# Side-chain replacements in an antibody Fv against a CheY-like protein

The target is a CheY-like chemotaxis protein from the Rhizobium/Agrobacterium group.

Target sequence: MQQNTHEKPIVVLIVEDDALIRMDVADYISRPDITTLEAANADEALQILSERSDVDVIFTDVNMPGSMDGLQLAERVRELQSEIGIIIASGMVRVARSTLPSNAVFYEKPYDLEEVSASIRKLAHAA

Starting Fv: VH: QVQLLESGAVLARPGTSVKISCKASGFTFTHYTDHWVKQRPGQGLEWIGGNSFGNGETMYDPKFQGRVTITADTSTSTVFMELSSLRSEDTAVYYCARFLIGKFKYWGQGTLVTVSS VL: DIQMTQSPSSLSASVGDRVTITCKASQDFFIILSWYQQKPEKAPKSLIYYYKKLADGVPSRFSGSGSGTDYTLTISSLQPEDFATYYCLQHYKGGFTFGGGTKVEIK

Folding the sequences together gives this model.
């Protein structure tokens, strides 16, 4: 039997510099219980996080132009808001993992968006 | 039902221009991009160009840059492709296609453009 | 420029055969890879998207796989309606690139 819930939707911030991928991923992940926000780079992502307190999960690409890459963004986010779930996607297996935050989930590209969605739910629930 | 309907076949002379259209109907989805794909007789598919979702700019394959213009009329849900300075190698079927959720999910029926002296 | 090398360019097979078609990208680090089937004088039809997900209404004998720059479309048991030309497609920040196509013909 399905329970009626009154919990707020999960809020996911998607950080991706390719506009087509960003839109497509956001549309794929979006559900009645998952709201998506989009940023094209780390600076936009940090601005959104400064303006909102309800972001549950950040899903970031590693290789991005701007002031910092996705690994640096993930470290910055952990320093500022330790409860936000972090999912990191990289195209290169050879990315050093020495700075990954605890509780971060890592995907090599190409990733499976169903698995990413499941990770989003897990991370949001754990918070 | 959901449909992309292209304009009819065109017979054109070298050095002229052609403008073909693709009318979308039955769609309620708001997050998509529209593109044109070329196929010469007996040959493979070639992406020509489409709109860039993030900033509304149109992107083109370099092979077509400068000769092709892709535009849209949102009031009529119609996308256009204009190809100028026509050559014999422009004889092809031209498909419009709508990209969403990781794939070109919807395709027009194709428009044959024949360039003949 | 992104290049997509699709192989073989053609193959002959019998009903019931396992068919494998490959695409190799000149560059990796993307998730937007899809496969299309085209029959003569028809528009292409999507089969696989996000490199391995089956499009709606596509039979389960079709599957996609791959990693890095190497991607594969597999037909586990070829059926009469599967004789067609197959294309891979990938997206990179400057647009889209189709593979050259693989014509699957009856032996």
């Amino acid at each position: 039997m399905q329970q009626n819930t009154h919990e707020k939707p999960i809020v996911v911030l998607i950080v991706e510099d390719d506009a087509l991928i960003r839109m497509d991923v956001a549309d794929y992940i979006s559900r009645p219980d998952i709201t998506t926000l989009e940023a094209a780079n780390a600076d936009e992502a940090l601005q959104i996080l400064s303006e909102r307190s309800d972001v549950d999960v950040i899903f970031t690409d590693v290789n991005m132009p701007g002031s910092m890459d996705g690994l640096q963004l993930a470290e910055r986010v952990r320093e500022l808001q330790s409860e936000i779930g972090i999912i990191i996607a990289s195209g290169m297996v050879r990315v050093a993992r020495s700075t990954l935050p605890s509780n971060a989930v890592f995907y090599e590209k190409p990733y499976d968006l169903e698995e990413v969605s499941a990770s989003i739910r897990k991370l949001a629930h754990a918070a | 039902q959901v449909q992309l309907l292209e304009s009819g076949a065109v017979l054109a002379r070298p050095g002229t221009s052609v403008k073909i259209s693709c009318k979308a109907s039955g769609f309620t989805f708001t997050h998509y991009t529209d593109h044109w794909v070329k196929q010469r007789p007996g040959q493979g598919l070639e992406w020509i160009g489409g709109n860039s979702f993030g900033n509304g700019e149109t992107m083109y394959d370099p092979k077509f840059q400068g000769r092709v213009t892709i535009t849209a009329d949102t009031s009529t849900s119609t996308v256009f492709m204009e190809l100028s300075s026509l050559r014999s190698e422009d004889t092809a079927v031209y498909y419009c296609a709508r990209f969403l959720i990781g794939k070109f999910k919807y395709w027009g029926q194709g428009t044959l453009v024949t360039v003949s002296s | 420029d992104i290049q997509m090398t699709q192989s073989p360019s053609s193959l002959s097979a019998s009903v019931g055969d396992r068919v494998t078609i490959t695409c190799k990208a000149s560059q990796d680090f993307f998730i937007i890879l899809s496969w299309y089937q085209q029959k003569p004088e028809k528009a292409p039809k999507s089969l696989i998207y996000y490199y391995k997900k089956l499009a709606d209404g596509v039979p389960s004998r079709f599957s996609g796989s791959g990693s890095g720059t190497d991607y594969t479309l597999t037909i586990s048991s070829l059926q009469p309606e599967d004789f067609a030309t197959y294309y891979c497609l990938q997206h990179y920040k400057g647009g889209f690139t189709f593979g050259g196509g693989t014509k699957v013909e009856i032996k």

Every structure here is computed, and every statement about binding is inferred from those models rather than measured.

## The light-chain loops around target P110 and G91

The first design carries L:Y51→I in CDR-L2 and is predicted to weaken binding. (H: and L: mark the binder's heavy and light chains, unprefixed residues are the target's, and each chain is numbered sequentially.) Isoleucine rests against P110, as the tyrosine does, but L:I31 and the framework residue L:Y71 lose contact with that proline, and L:K52 no longer packs against D112. The broad ring may help seat its neighbours in a way that a shorter, branched side chain cannot. The starting Fv remains the incumbent, the best design so far and the basis for the next.

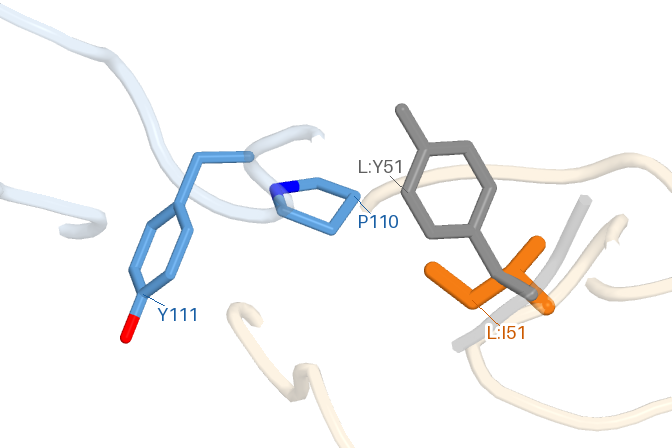
L:Y51→I beside P110 and Y111, with the old side chain in gray, the new one in orange and target residues in blue. Only one of the repeated predictions is pictured each time, with dashes for its possible hydrogen bonds; a bond that most other predictions lack is treated as absent in the text.

With L:F29→M in CDR-L1, the modelled interaction gets weaker. The phenylalanine lies against G91 and M92 in a target loop, whereas methionine meets N63 instead. Elsewhere, the backbone of L:G94 gains a hydrogen bond to D18. The new contacts apparently do not make up for the rearrangement, and the incumbent stands.

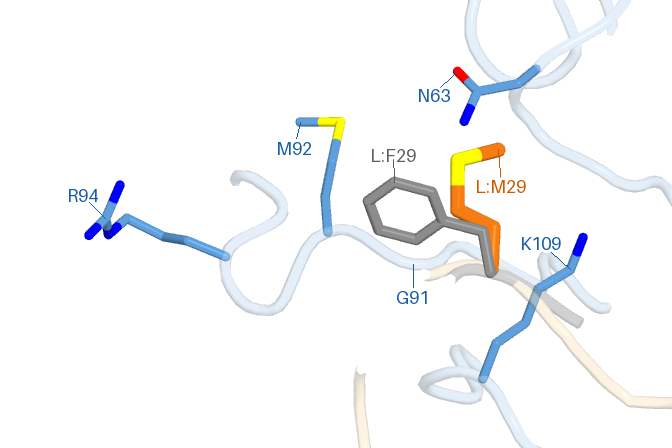
L:F29→M with target residues N63, G91 and M92.

Combining L:Y50→W and L:Y51→F in CDR-L2 is predicted to weaken binding. L:Y50 donates or accepts hydrogen bonds through its hydroxyl, here pairing with D24, while its ring lies against Y28 and L113. Tryptophan touches D24 and L113 but loses both the hydrogen bond and the contact with Y28. L:F51 preserves the contact with P110, so the tryptophan is the likelier cause, although this design does not separate them. Neither replacement is kept.

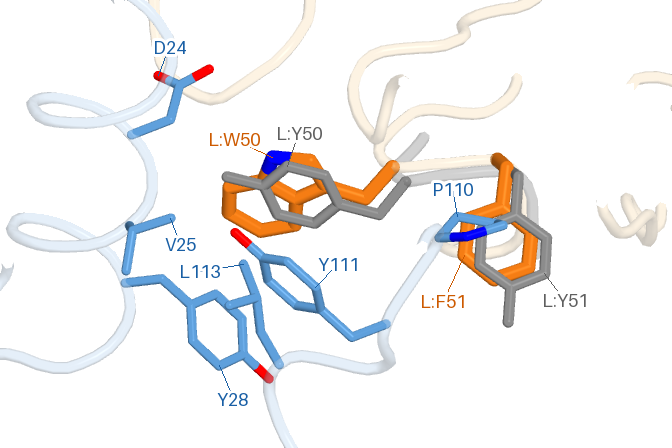
L:Y50→W and L:Y51→F with target residues D24, Y28, P110 and L113.

## CDR-L3 and CDR-L1, from target D18 to G91

L:H91→Y in CDR-L3 is predicted to strengthen binding. Both side chains form a hydrogen bond to D18 and sit against D18, L20 and I21, and the other apparent change is that H:F53 leaves M23. The contacts therefore do not explain the gain. One possibility is that the larger ring covers the aliphatic L20 and I21 more fully while still offering the aspartate a donor. This design becomes the incumbent.

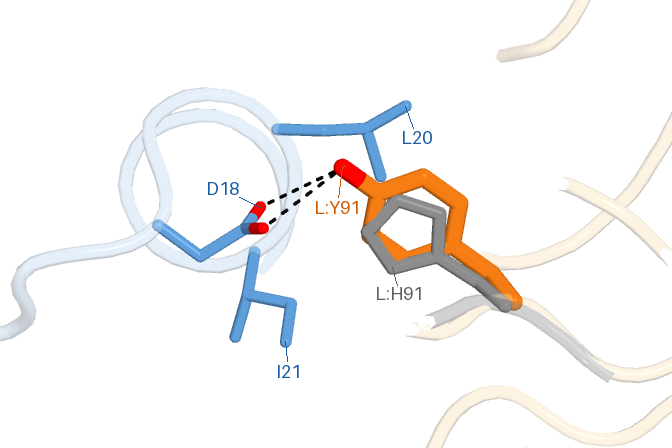
L:H91→Y with target residues D18, L20 and I21.

When L:D28→E and L:F29→G are added in CDR-L1, the modelled interaction gets stronger. L:D28 has no consistent partner on the target, and the longer glutamate only grazes G91 and M92. Glycine gives up the ring's packing against G91 and retains faint contact with G91 and K109. Nearby, L:I31 exchanges P110 for I21. Removing a bulky ring and freeing the backbone may let the loop settle more favorably, but neither replacement can be credited alone. Both join L:Y91 in the incumbent.

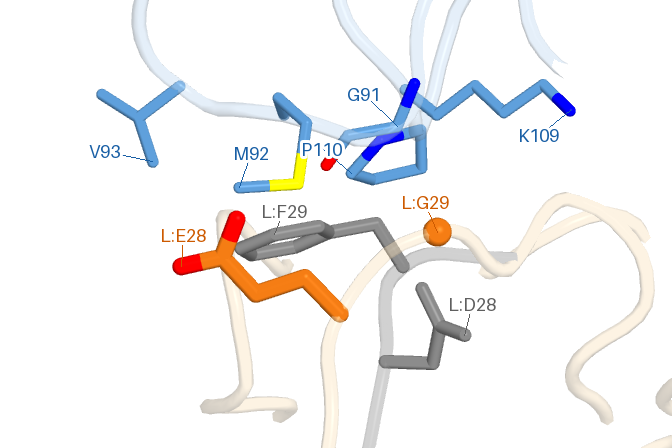
L:D28→E and L:F29→G with target residues G91, M92 and K109.

Further along that loop, L:I32→Y weakens predicted binding. Tyrosine keeps the isoleucine's contact with I21 and also reaches D24, with which it forms a hydrogen bond. Its neighbour L:I31 shifts from I21 and K109 to P110 and L113, and L:Y51 gains a hydrogen bond to the backbone of P110. Added contacts thus need not improve a design. D24 already has partners in both antibody chains, and a large ring may crowd the site for little return. The incumbent keeps L:I32.

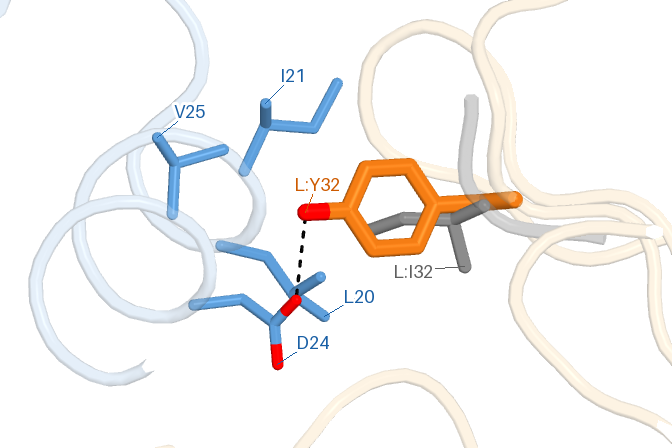
L:I32→Y with target residues L20, I21, D24 and V25.

## The heavy-chain contacts and the light-chain rim

A design pairing H:F99→Q in CDR-H3 with L:G29→K is predicted to weaken binding greatly. H:F99 presses against L20, whereas glutamine only brushes L20 and D24. The lysine, like the glycine before it, makes only marginal contacts, now with G91, E108, K109 and P110. H:I101 loses its backbone hydrogen bond to D24 and its contact with D27, and the salt bridge between L:K53 and E114 disappears. Taking a hydrophobic partner from L20 plausibly unsettles CDR-H3, though the lysine may contribute. Both replacements are discarded.

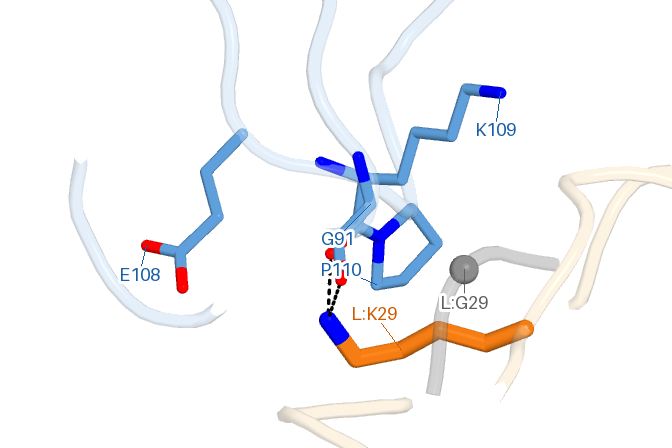
L:G29→K with target residues G91, E108, K109 and P110.

With L:G29→K and L:Y51→A together, the modelled interaction becomes much weaker. Lysine loses even the light contacts of the glycine, and alanine gives up the tyrosine's hold on P110. H:M59 picks up L20, but L:I31 parts from Y111 and H:I101 from D27. The result agrees with the earlier isoleucine replacement in suggesting that the ring of L:Y51 supports its surroundings. Because the lysine is not examined alone, its share is unknown. The incumbent is unchanged.

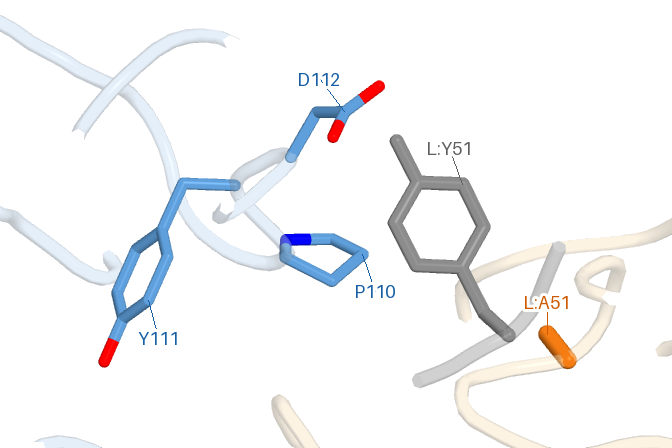
L:Y51→A with target residues P110, Y111 and D112.

H:F53→L in CDR-H2, made with L:G29→Y, is predicted to weaken binding. Each new side chain finds a partner: leucine meets M23, where the incumbent's phenylalanine has no stable contact, and tyrosine lies against K109, which glycine only skims. However, L:I31 loses K109, H:I101 loses D27, and L:K53 no longer pairs with E114. The new peripheral contacts may come at the expense of established ones, and neither replacement is carried forward.

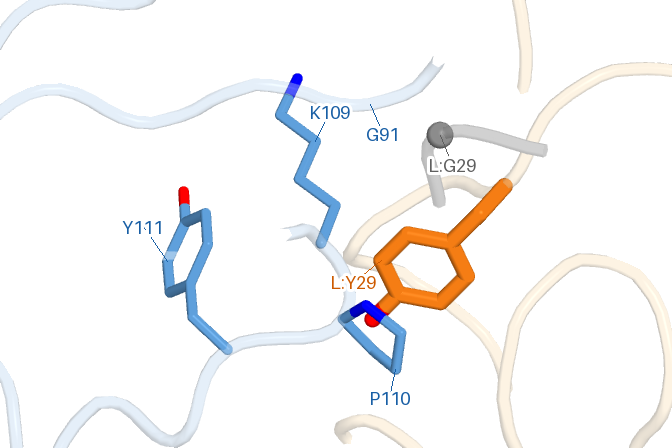
L:G29→Y with target residues G91, K109, P110 and Y111.

Making H:H31→S in CDR-H1 alongside H:F99→V leaves the modelled interaction far weaker. In the incumbent, the histidine lies against M23 and D27 and forms a hydrogen bond to D27, while the phenylalanine covers L20. The altered Fv cannot be placed reliably on the target, so its contacts are unknown. Shortening both side chains probably removes much of the heavy chain's grip on this helix, but their separate costs are unresolved. The incumbent is retained.

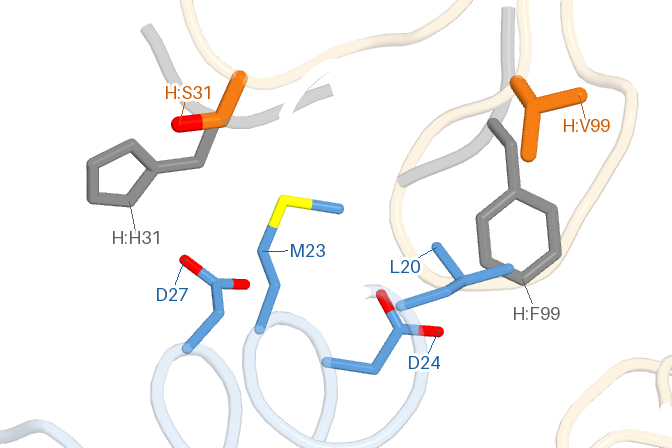
H:H31→S and H:F99→V with target residues L20, M23, D24 and D27.

## The acidic residues D24 and D17 and the adjoining helix face

The combination of L:I32→L and L:Y50→N is predicted to weaken binding sharply. Leucine maintains the contact with I21. Asparagine forms a hydrogen bond to the backbone of Y111, but it neither bonds to D24 nor covers Y28 and L113 as tyrosine does. H:I101 also loses D27. These changes point toward the missing tyrosine without ruling out a cost from the leucine, and the design is set aside.

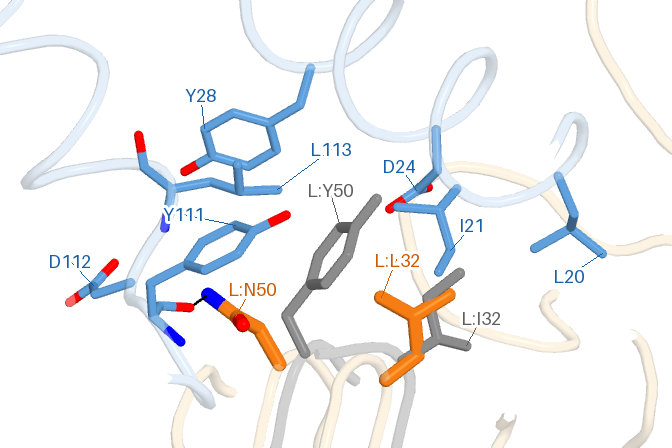
L:I32→L and L:Y50→N with target residues I21, D24, Y28, Y111 and L113.

For L:K93→Y in CDR-L3, the modelled interaction gets weaker. Lysine forms a salt bridge with D17, while tyrosine makes only glancing contact with D17, D18, D61 and N63. L:I31 loses I21 and K109, although L:Y51 gains a hydrogen bond to the P110 backbone. This cluster of carboxylates appears to suit a flexible, positively charged side chain better than a neutral ring, and L:K93 stays.

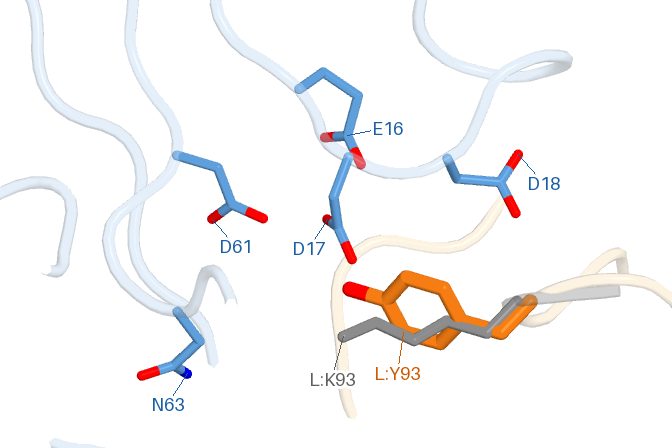
L:K93→Y with target residues E16, D17, D18, D61 and N63.

On its own, L:Y50→E is predicted to weaken binding by a wide margin. Glutamate still touches Y28, but it loses L113 and puts a negative charge close to D24 in place of a hydrogen bond. H:I101 also comes away from D27 and Y28. Charge repulsion probably compounds the loss of the ring. Tryptophan, asparagine and glutamate all forfeit the bond to D24, which suggests that tyrosine suits this site by combining a well-placed donor with an aromatic surface. The incumbent keeps it.

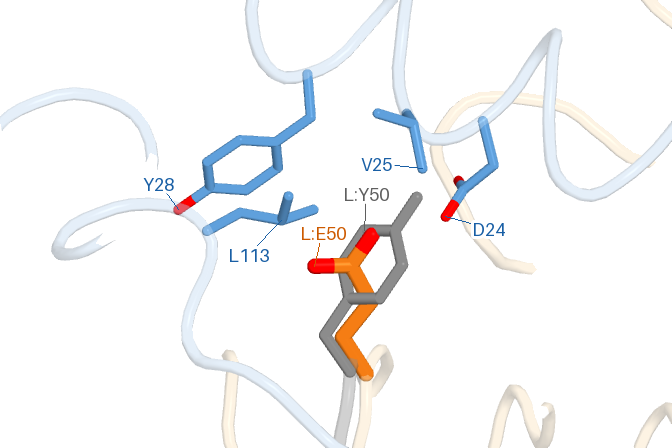
L:Y50→E with target residues D24, V25, Y28 and L113.

H:F53→G leaves predicted binding essentially unchanged. The phenylalanine has no persistent target contact in the incumbent, and glycine comes only fleetingly near A19 and M23. The neighbouring H:S52 gains a hydrogen bond between its backbone and that of L20. The ring appears dispensable, but removing it brings no clear benefit, so the replacement is not adopted.

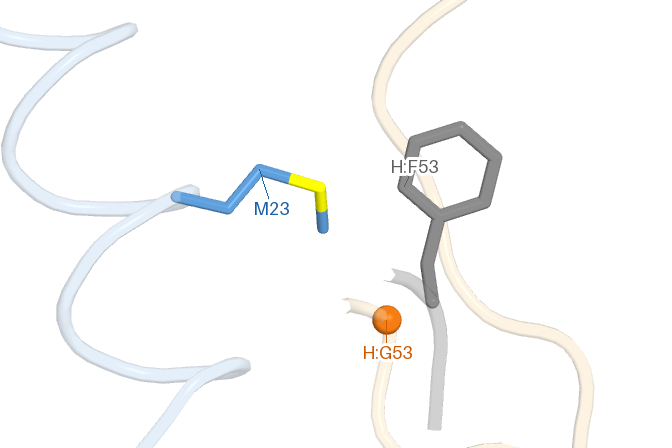
H:F53→G with target residue M23.

## The interface as a whole

The best design overall carries L:D28→E, L:F29→G and L:H91→Y, with the heavy chain unaltered. It is predicted to bind much more strongly than the starting Fv, and its interface is modelled with confidence.

Resulting Fv: VH: QVQLLESGAVLARPGTSVKISCKASGFTFTHYTDHWVKQRPGQGLEWIGGNSFGNGETMYDPKFQGRVTITADTSTSTVFMELSSLRSEDTAVYYCARFLIGKFKYWGQGTLVTVSS VL: DIQMTQSPSSLSASVGDRVTITCKASQEGFIILSWYQQKPEKAPKSLIYYYKKLADGVPSRFSGSGSGTDYTLTISSLQPEDFATYYCLQYYKGGFTFGGGTKVEIK

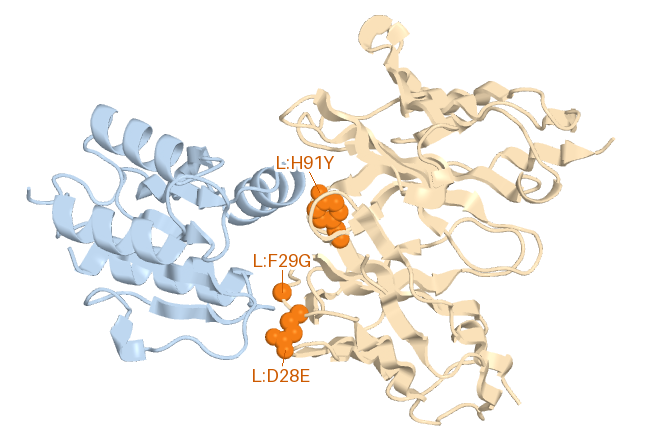
The whole complex, with the target in pale blue, the binder in pale orange and the replacements L:D28→E, L:F29→G and L:H91→Y as orange spheres.

The predictions favor a binder that covers the helix running from L20 to Y28 with hydrophobic side chains while supplying hydrogen bonds to its aspartates. H:F99 and L:F96 provide aromatic cover for L20, and L:I31 and L:I32 provide compact aliphatic contact with I21. Tyrosine is preferred to histidine at L:91, where it spans D18, L20 and I21. D24 is served by L:Y50 and the backbones of H:I101 and H:G102, and D27 by H:H31.

Around this core, the models favor a ring at L:51 against P110 and a positive charge at L:93 facing D17. L:K52 and L:K53 form similar salt bridges with D112 and E114, although neither is tested by replacement. At the rim, the best-performing combination is glycine at L:29 with glutamate at L:28, and H:53 tolerates the loss of its side chain.

The predictions argue against an acidic residue beside D24, tyrosine at L:32 or L:93, and smaller, non-aromatic residues at L:50 and L:51. Paired replacements suggest the same caution about removing the ring at H:99. A new contact is not expected to help if it displaces those that already position the loops.